Side-chain replacements in a minibinder against hemerythrin

The target is hemerythrin from Methylomagnum ishizawai.

Target sequence: MSLIVWSDKLAVGVKEIDDQHMKLVAIINELHDAMTVGHGKDVLTKVLDELVRYTVYHFATEERLMRLHGYADHINHEKEHKDLVNTAAELQKAVHAGTASLTLTTMHFLKDWLNHHILGSDMKLGHYLRGKGQH

Starting binder sequence: QDAFDELAADNSPRGALRILLELQKRVARMKSRREAVRLFERVLRALRRKGKDYPYRHARRAYREYMAAQ

The predicted pose of the binder on its target:
């Protein structure tokens, strides 16, 4: 059973953003699967590195769309992006250093980290972008 | 020294992560389930008292998962 099951309730209604959200979900599920089957630190850090890299890429996409379409709440949204990237990077650093282990608790944290952002700030952005004709 | 008071200043995903990692570290060094339970309960009371809802939810889940694994 996947940690995060994609459903239309997570869709913000902008294809580029939704496709990238599906990729983030897939990476988190991959990390959860690797942890669950007992893969070693090298495998876990590789997938976690991919998660951090893709998060940065994805937030750049959202920030580009916010700029292009004049999204008024971009300052607060970008601040949230910085906190989320720094959070994932802190976990990445701790796992690389061996000072933390990935556990079920950590995976539920990552699930909520992503879902809270999608269902909150990204849903508002998606609604705005659709009003600007983006789909 | 109570590192949790410093960590609990932040009502954000970053603050929640720091609380979880500190809990993981301390519980790993404890030899007694009773000590770990006391730590979880102290942290949860402090987070609730300070209104740190986001870290509180994650710490409460961590406590439930610890108890289920015993």
């Amino acid at each position: 059973m996947s940690l995060i099951v994609w459903s239309d309730k997570l869709a913000v209604g902008v294809k580029e953003i939704d496709d990238q959200h599906m990729k983030l979900v897939a990476i988190i599920n991959e990390l959860h699967d690797a942890m669950t089957v007992g893969h070693g630190k090298d495998v876990l850090t590789k997938v976690l590195d991919e998660l951090v890299r893709y998060t940065v890429y994805h937030f750049a996409t959202e920030e580009r769309l916010m700029r292009l379409h004049g999204y008024a709440d971009h300052i607060n949204h970008e601040k949230e992006h910085k906190d989320l990237v720094n959070t994932a990077a802190e976990l990445q650093k701790a796992v690389h250093a061996g000072t933390a282990s990935l556990t079920l608790t950590t995976m539920h944290f990552l699930k909520d980290w992503l879902n809270h952002h999608i269902l909150g700030s990204d849903m508002k952005l998606g609604h705005y972008l659709r009003g600007k004709g983006q789909h | 020294q109570d590192a949790f008071d410093e960590l609990a200043a932040d009502n954000s995903p970053r603050g929640a992560l720091r609380i979880l990692l500190e809990l993981q570290k301390r519980v790993a060094r404890m030899k007694s389930r009773r000590e770990a339970v006391r730590l979880f309960e102290r942290v949860l009371r402090a987070l609730r008292r300070k209104g740190k809802d986001y870290p509180y939810r994650h710490a409460r889940r961590a406590y439930r998962e610890y108890m289920a694994a015993q």

All structures and binding effects described here are computed predictions rather than laboratory measurements.

Trial 1 makes the replacements L20F/Y54G/E65D in the starting binder, and the interface is predicted to become far weaker. In the starting design, L20 rests against the target's T105 and F109, and Y54 against its H116. The binder's E65 lies on the target's L104 and T105, hydrogen bonding to both the side chain and backbone of T105. The variant cannot be placed reliably on the target, so there are no new contacts to inspect. Phenylalanine adds bulk, glycine removes a ring and tends to loosen a helix, and aspartate shortens the reach of an acid. Any of these could contribute. The starting binder remains the working design.

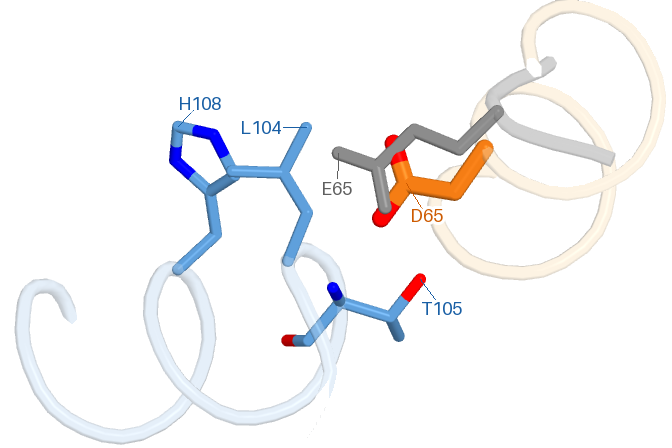
E65D, with the variant laid onto the earlier design's pose near target residues L104, T105 and H108; the old side chain is gray, the new one orange and the target's residues blue. In every panel, a dashed line is a polar contact in that particular model; the text counts only contacts that most of the models share.

In trial 2, under L20F/L21Q, predicted binding is far worse. Both leucines sit in the binder's second helix, where L21 only grazes the target's L91, A94 and A100. Again no dependable bound arrangement emerges. Glutamine brings a polar amide to a greasy patch, which is plausibly unfavorable. L20F is common to this loss and the previous one, raising the suspicion that a rigid ring fits poorly there, although it has company both times. Neither replacement is kept.

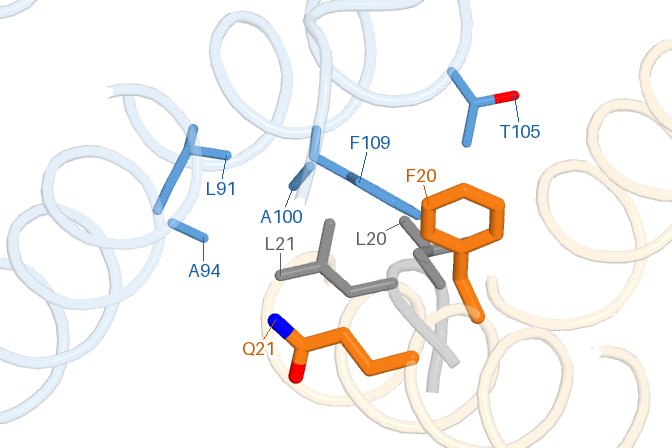
L20F and L21Q, with target residues L91, A94, A100, T105 and F109.

Trial 3 sets S12E/A16S/L20R against the working design, and the predicted advantage goes to the working design by a wide margin. The binder's S12, in a loop, lightly brushes the target's D83, and its A16 lightly brushes the target's F109. This variant also lacks a trustworthy placement. A glutamate near D83 could be repelled, while serine and arginine bring polarity and charge toward a phenylalanine that would probably prefer hydrocarbon neighbors. All three are discarded.

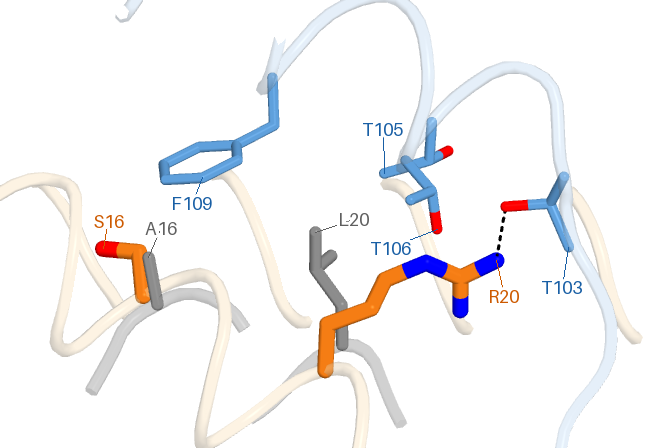
L20R and A16S, with target residues T103, T105, T106 and F109.

Trial 4 changes the binder's fourth helix by H58Y/R61M, and what follows is a predicted enhancement of binding. H58 lies against the target's F109 and D112; tyrosine keeps that packing and adds a hydrogen bond to D112. R61 lies on the target's H108 and forms a salt bridge with D112; methionine gives up the bridge but packs on both H108 and T105. Elsewhere, the binder's L21 settles onto the target's A94, and its A62 and E65 gain hydrogen bonds involving backbone, with the target's T105 and L104 respectively. The binder's L20 loses touch with F109. An exposed salt bridge is often worth little because water competes for both charges, so trading it for packing may pay, especially when D112 finds another partner. The pair shares the credit and enters the working design.

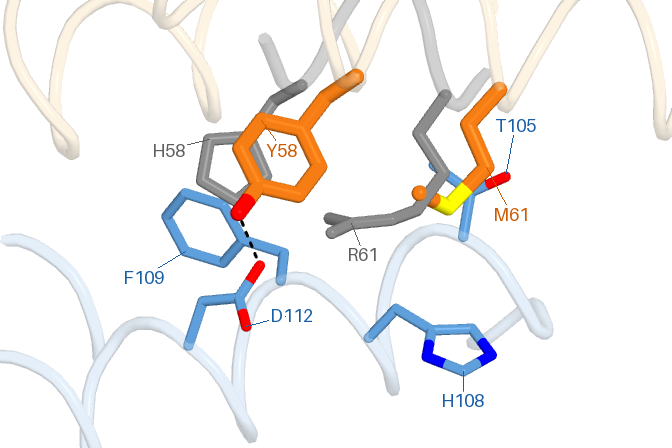
H58Y and R61M, with target residues T105, H108, F109 and D112.

In trial 5, the P13M/A62Y/R64L variant should bind the target more tightly than the working design. P13, near the start of the second helix, at this stage touches only the target's F109. The longer, flexible methionine reaches D112 and W113 as well. At binder position 62, tyrosine retains the backbone hydrogen bond with the target's T105 and adds packing against it. Position 64 makes no lasting contact as either arginine or leucine. The binder's Y58 also gains contact with T105, while its L17 leaves the target's E90. Better coverage of the aromatic patch and of T105 is a reasonable explanation, though no single replacement is isolated. All three are carried forward.

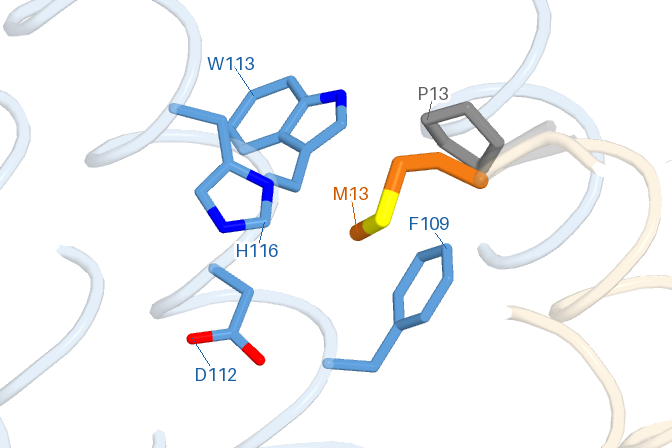
P13M, with target residues F109, D112, W113 and H116.

In trial 6, with Y54W/E65D introduced, the predicted affinity falls. Tryptophan keeps the contact of Y54 with the target's H116 and extends to D112. The binder's E65 by now hydrogen bonds to the target's T103 and T105 and to the backbone of L104 and T105, while also packing on L104. Aspartate retains only the hydrogen bond to the T105 side chain. The charge is unchanged, so the likely problem is reach: one methylene fewer leaves the carboxylate short of its backbone partners. A cost from tryptophan cannot be excluded, and the working design stays as it is.

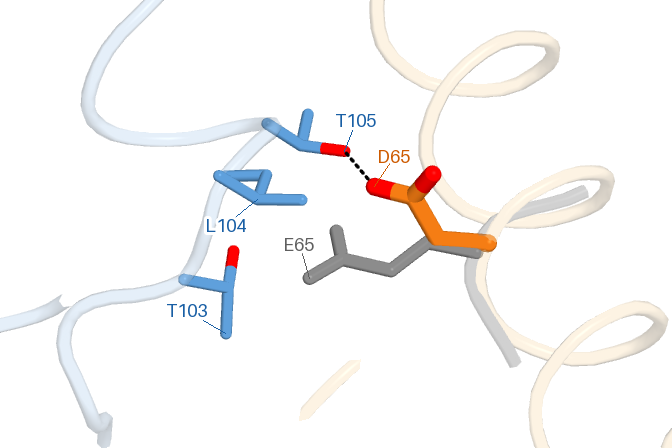
E65D, with target residues T103, L104 and T105.

In trial 7, under K25R/R33P/Y54F, the interface is expected to become neither stronger nor weaker. Binder position 25 skims the target's T99 with either basic side chain, and position 33, in the third helix, has no persistent target contact. Phenylalanine lies on the target's H116 just as Y54 does, suggesting that the ring supplies this contact and the hydroxyl is dispensable. The replacements are not adopted.

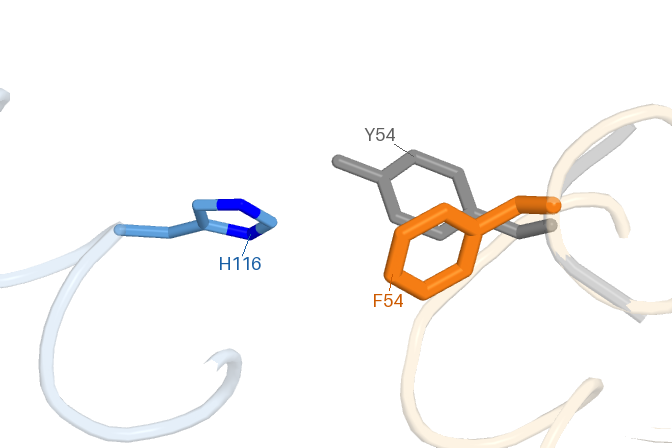
Y54F, with target residue H116.

In trial 8, under R33P/P55A, predicted binding is essentially unaffected. Neither binder position engages the target before or after. Adding or removing proline can matter greatly to a helix, but here the combination appears to be tolerated. The working design is unchanged.

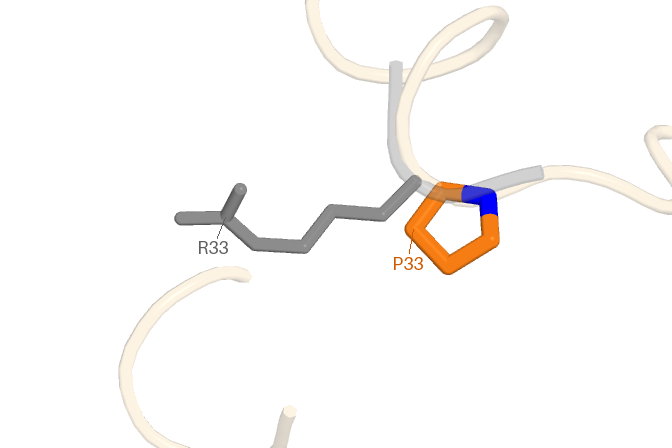
R33P, with no target residue close enough to be drawn.

Trial 9 compares A16L/E65D with the working design, which holds a large predicted advantage. Leucine turns the glancing contact of A16 with the target's F109 into real packing. The binder's L20 regains F109 too, and its L17 and R18 come to rest on the target's E90. However, D65 again keeps only a hydrogen bond to the target's T105, and the binder's Q24 loses its packing on the target's A100. The added packing evidently does not compensate. The loss is greater than in trial 6, perhaps because the bulkier residue at 16 shifts how the helix sits, though the contacts do not settle this. Both replacements are dropped.

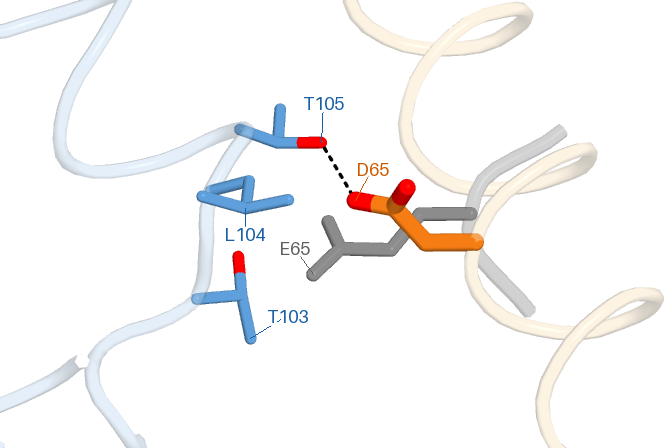
E65D, with target residues T103, L104 and T105.

Trial 10 changes the binder by D53S/R57K, with no net effect on predicted binding. Position 53 stays clear of the target. R57 only just reaches the target's D112, whereas lysine forms a salt bridge with it. As in trial 4, a bridge to this aspartate seems to count for little, and the variant is not retained.

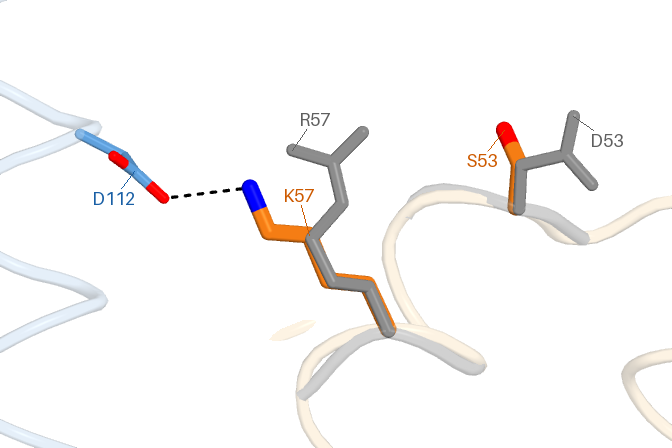
R57K and D53S, with target residue D112.

In trial 11, the K25R/K52R/Y66W variant should bind about as well as the working design. R25 again only skims the target's T99, and binder positions 52 and 66 form no stable contacts. The binder's R14 and E65 gain packing on the target's E90 and T103 respectively, without evident benefit. Conservative replacements around the rim seem to matter little, and these are left behind.

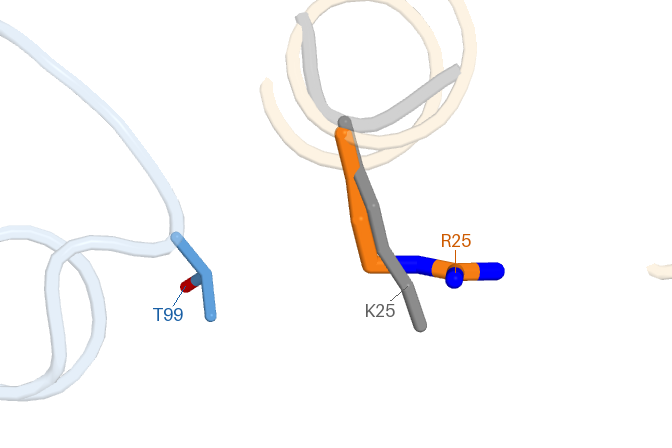
K25R, with target residue T99.

In trial 12, with D10T/R29Q/K52R introduced, the predicted affinity holds steady. Binder positions 10 and 52 are in loops and 29 is in the second helix, none in sustained contact with the target. The binder's L21 picks up packing on the target's L91, apparently too small a change to register. The working design stands.

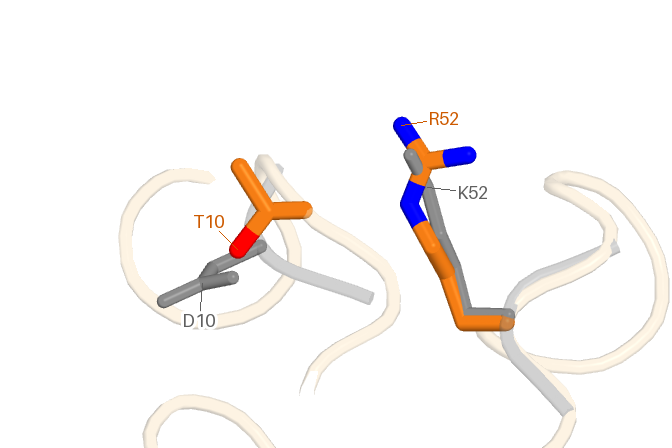
D10T and K52R, with no target residue close enough to be drawn.

In trial 13, under L20N/Q24M, the interface is predicted to become weaker. L20 packs against the target's T105, which the shorter, polar asparagine hardly reaches. Q24 lies on the target's A100 and hydrogen bonds to the backbone of S101; methionine keeps A100 and adds T103, but cannot supply that bond. Changes spread along the helix. The binder's R14 and R18 lose their salt bridges with the target's E90, and its L17 leaves the target's L91. R14 moves onto the target's D83 and near the like charge of K79, while the binder's M13 reaches the target's H116. This pattern suggests that the helix slips when its hold at 20 and 24 is loosened. Neither replacement is kept.

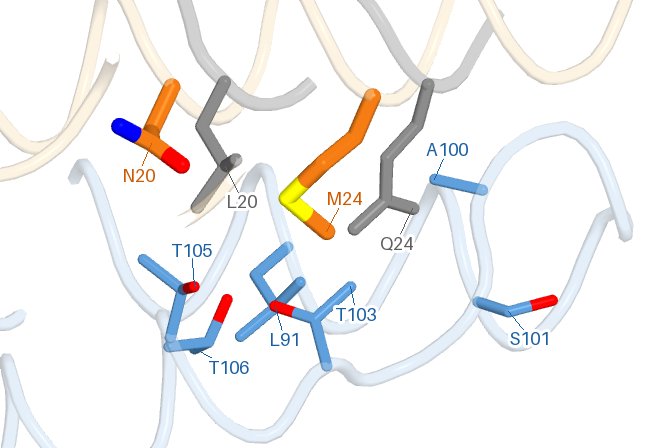
Q24M and L20N, with target residues L91, A100, S101, T103, T105 and T106.

In trial 14, under R14S/Y58E, predicted binding is far worse. The binder's R14 pairs with the target's E90, and its Y58 covers the target's T105, F109 and D112 while hydrogen bonding to D112. No convincing complex is found for the variant. Serine cannot form the salt bridge, and glutamate would both remove the ring and put a negative charge beside D112. Either could be costly, and both are rejected.

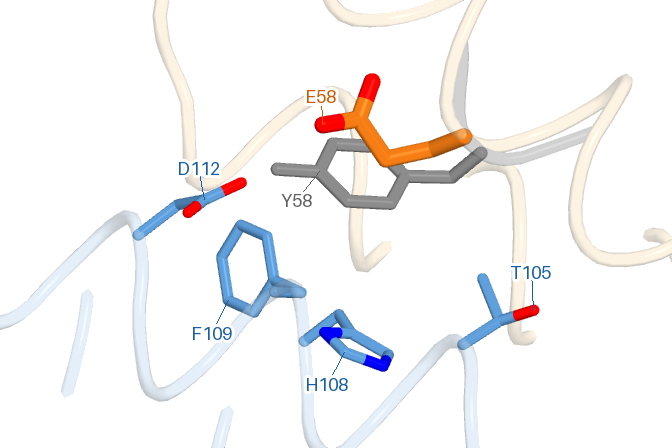
Y58E, with target residues T105, H108, F109 and D112.

Trial 15 sets L20Q/E65A against the working design, and the prediction strongly favors the working design. The variant's position on the target is too uncertain to read contacts from. Alanine has no carboxylate for the hydrogen bonds that E65 makes along the target's T103 to T105, and glutamine makes the contact of L20 with T105 more polar. Two supports of the same target segment are probably weakened together. The working design is retained.

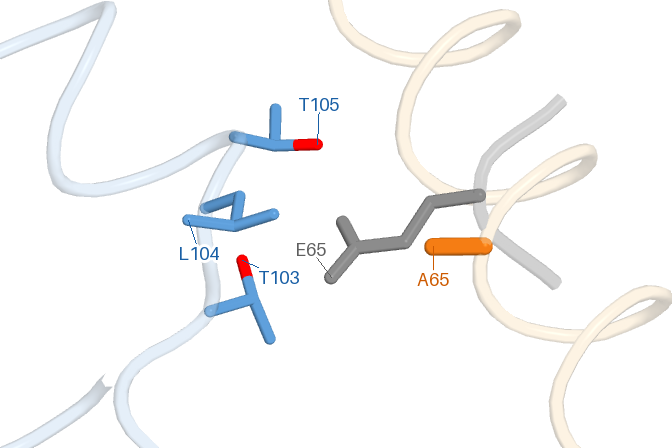
E65A, with target residues T103, L104 and T105.

Trial 16 changes the binder by N11D/K50R/Y62L, and the predicted result is impaired binding. Positions 11 and 50 have no regular target partner before or after. L62 preserves both the packing of Y62 on the target's T105 and the backbone hydrogen bond, and the binder's Q24 even gains a hydrogen bond to the target's S101. These contacts do not explain the loss. The broad tyrosine ring may cover T105 better, or the other replacements may act indirectly. None is adopted.

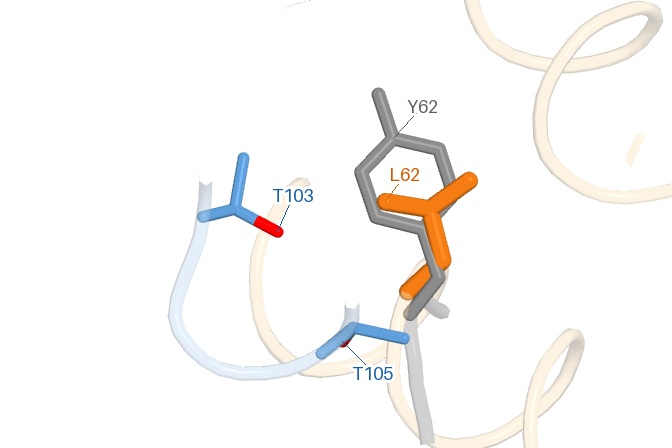
Y62L, with target residues T103 and T105.

The best design overall is the working design from trial 5, carrying P13M/H58Y/R61M/A62Y/R64L. It is predicted to bind far better than the starting binder, and its interface is modelled with confidence.

Final binder sequence: QDAFDELAADNSMRGALRILLELQKRVARMKSRREAVRLFERVLRALRRKGKDYPYRYARMYYLEYMAAQ

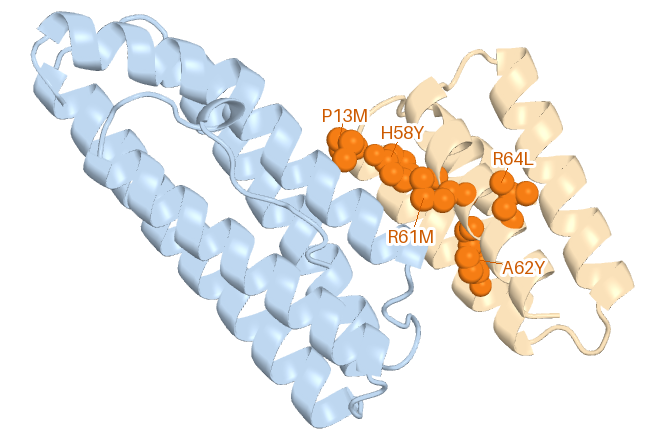
The whole final complex, with the target pale blue, the binder pale orange and the side chains that differ from the start as orange spheres.

Against this target, the predictions favor a binder whose second and fourth helices cover the surface around the target's T105 and F109 with largely nonpolar side chains. On the second helix, that means methionine at 13 reaching the target's F109 and W113, and leucines at 17, 20 and 21 meeting its L91, T105 and A94 respectively. On the fourth, it means tyrosine at 58, which packs and also hydrogen bonds to the target's D112, methionine at 61 against its H108 and T105, and tyrosine at 62 over T105. Binder position 54 appears to need only a ring against the target's H116, with tyrosine or phenylalanine serving.

The favored polar groups have specific partners: the binder's E65 reaches the target's T103 to T105 segment, its Q24 meets the backbone of the target's S101, and its R14 and R18 pair with the target's E90. Every variant that shortens E65 or replaces L20, whether with an aromatic, charged or polar side chain, is predicted to bind worse. The predictions also caution against an acid at 58 and, less firmly, against changing A16. Because replacements always come in groups, these are inferences, strongest where the pattern repeats. An added salt bridge to the target's D112 and changes at outlying binder positions such as 10, 25, 29, 33 and 52 bring no predicted gain.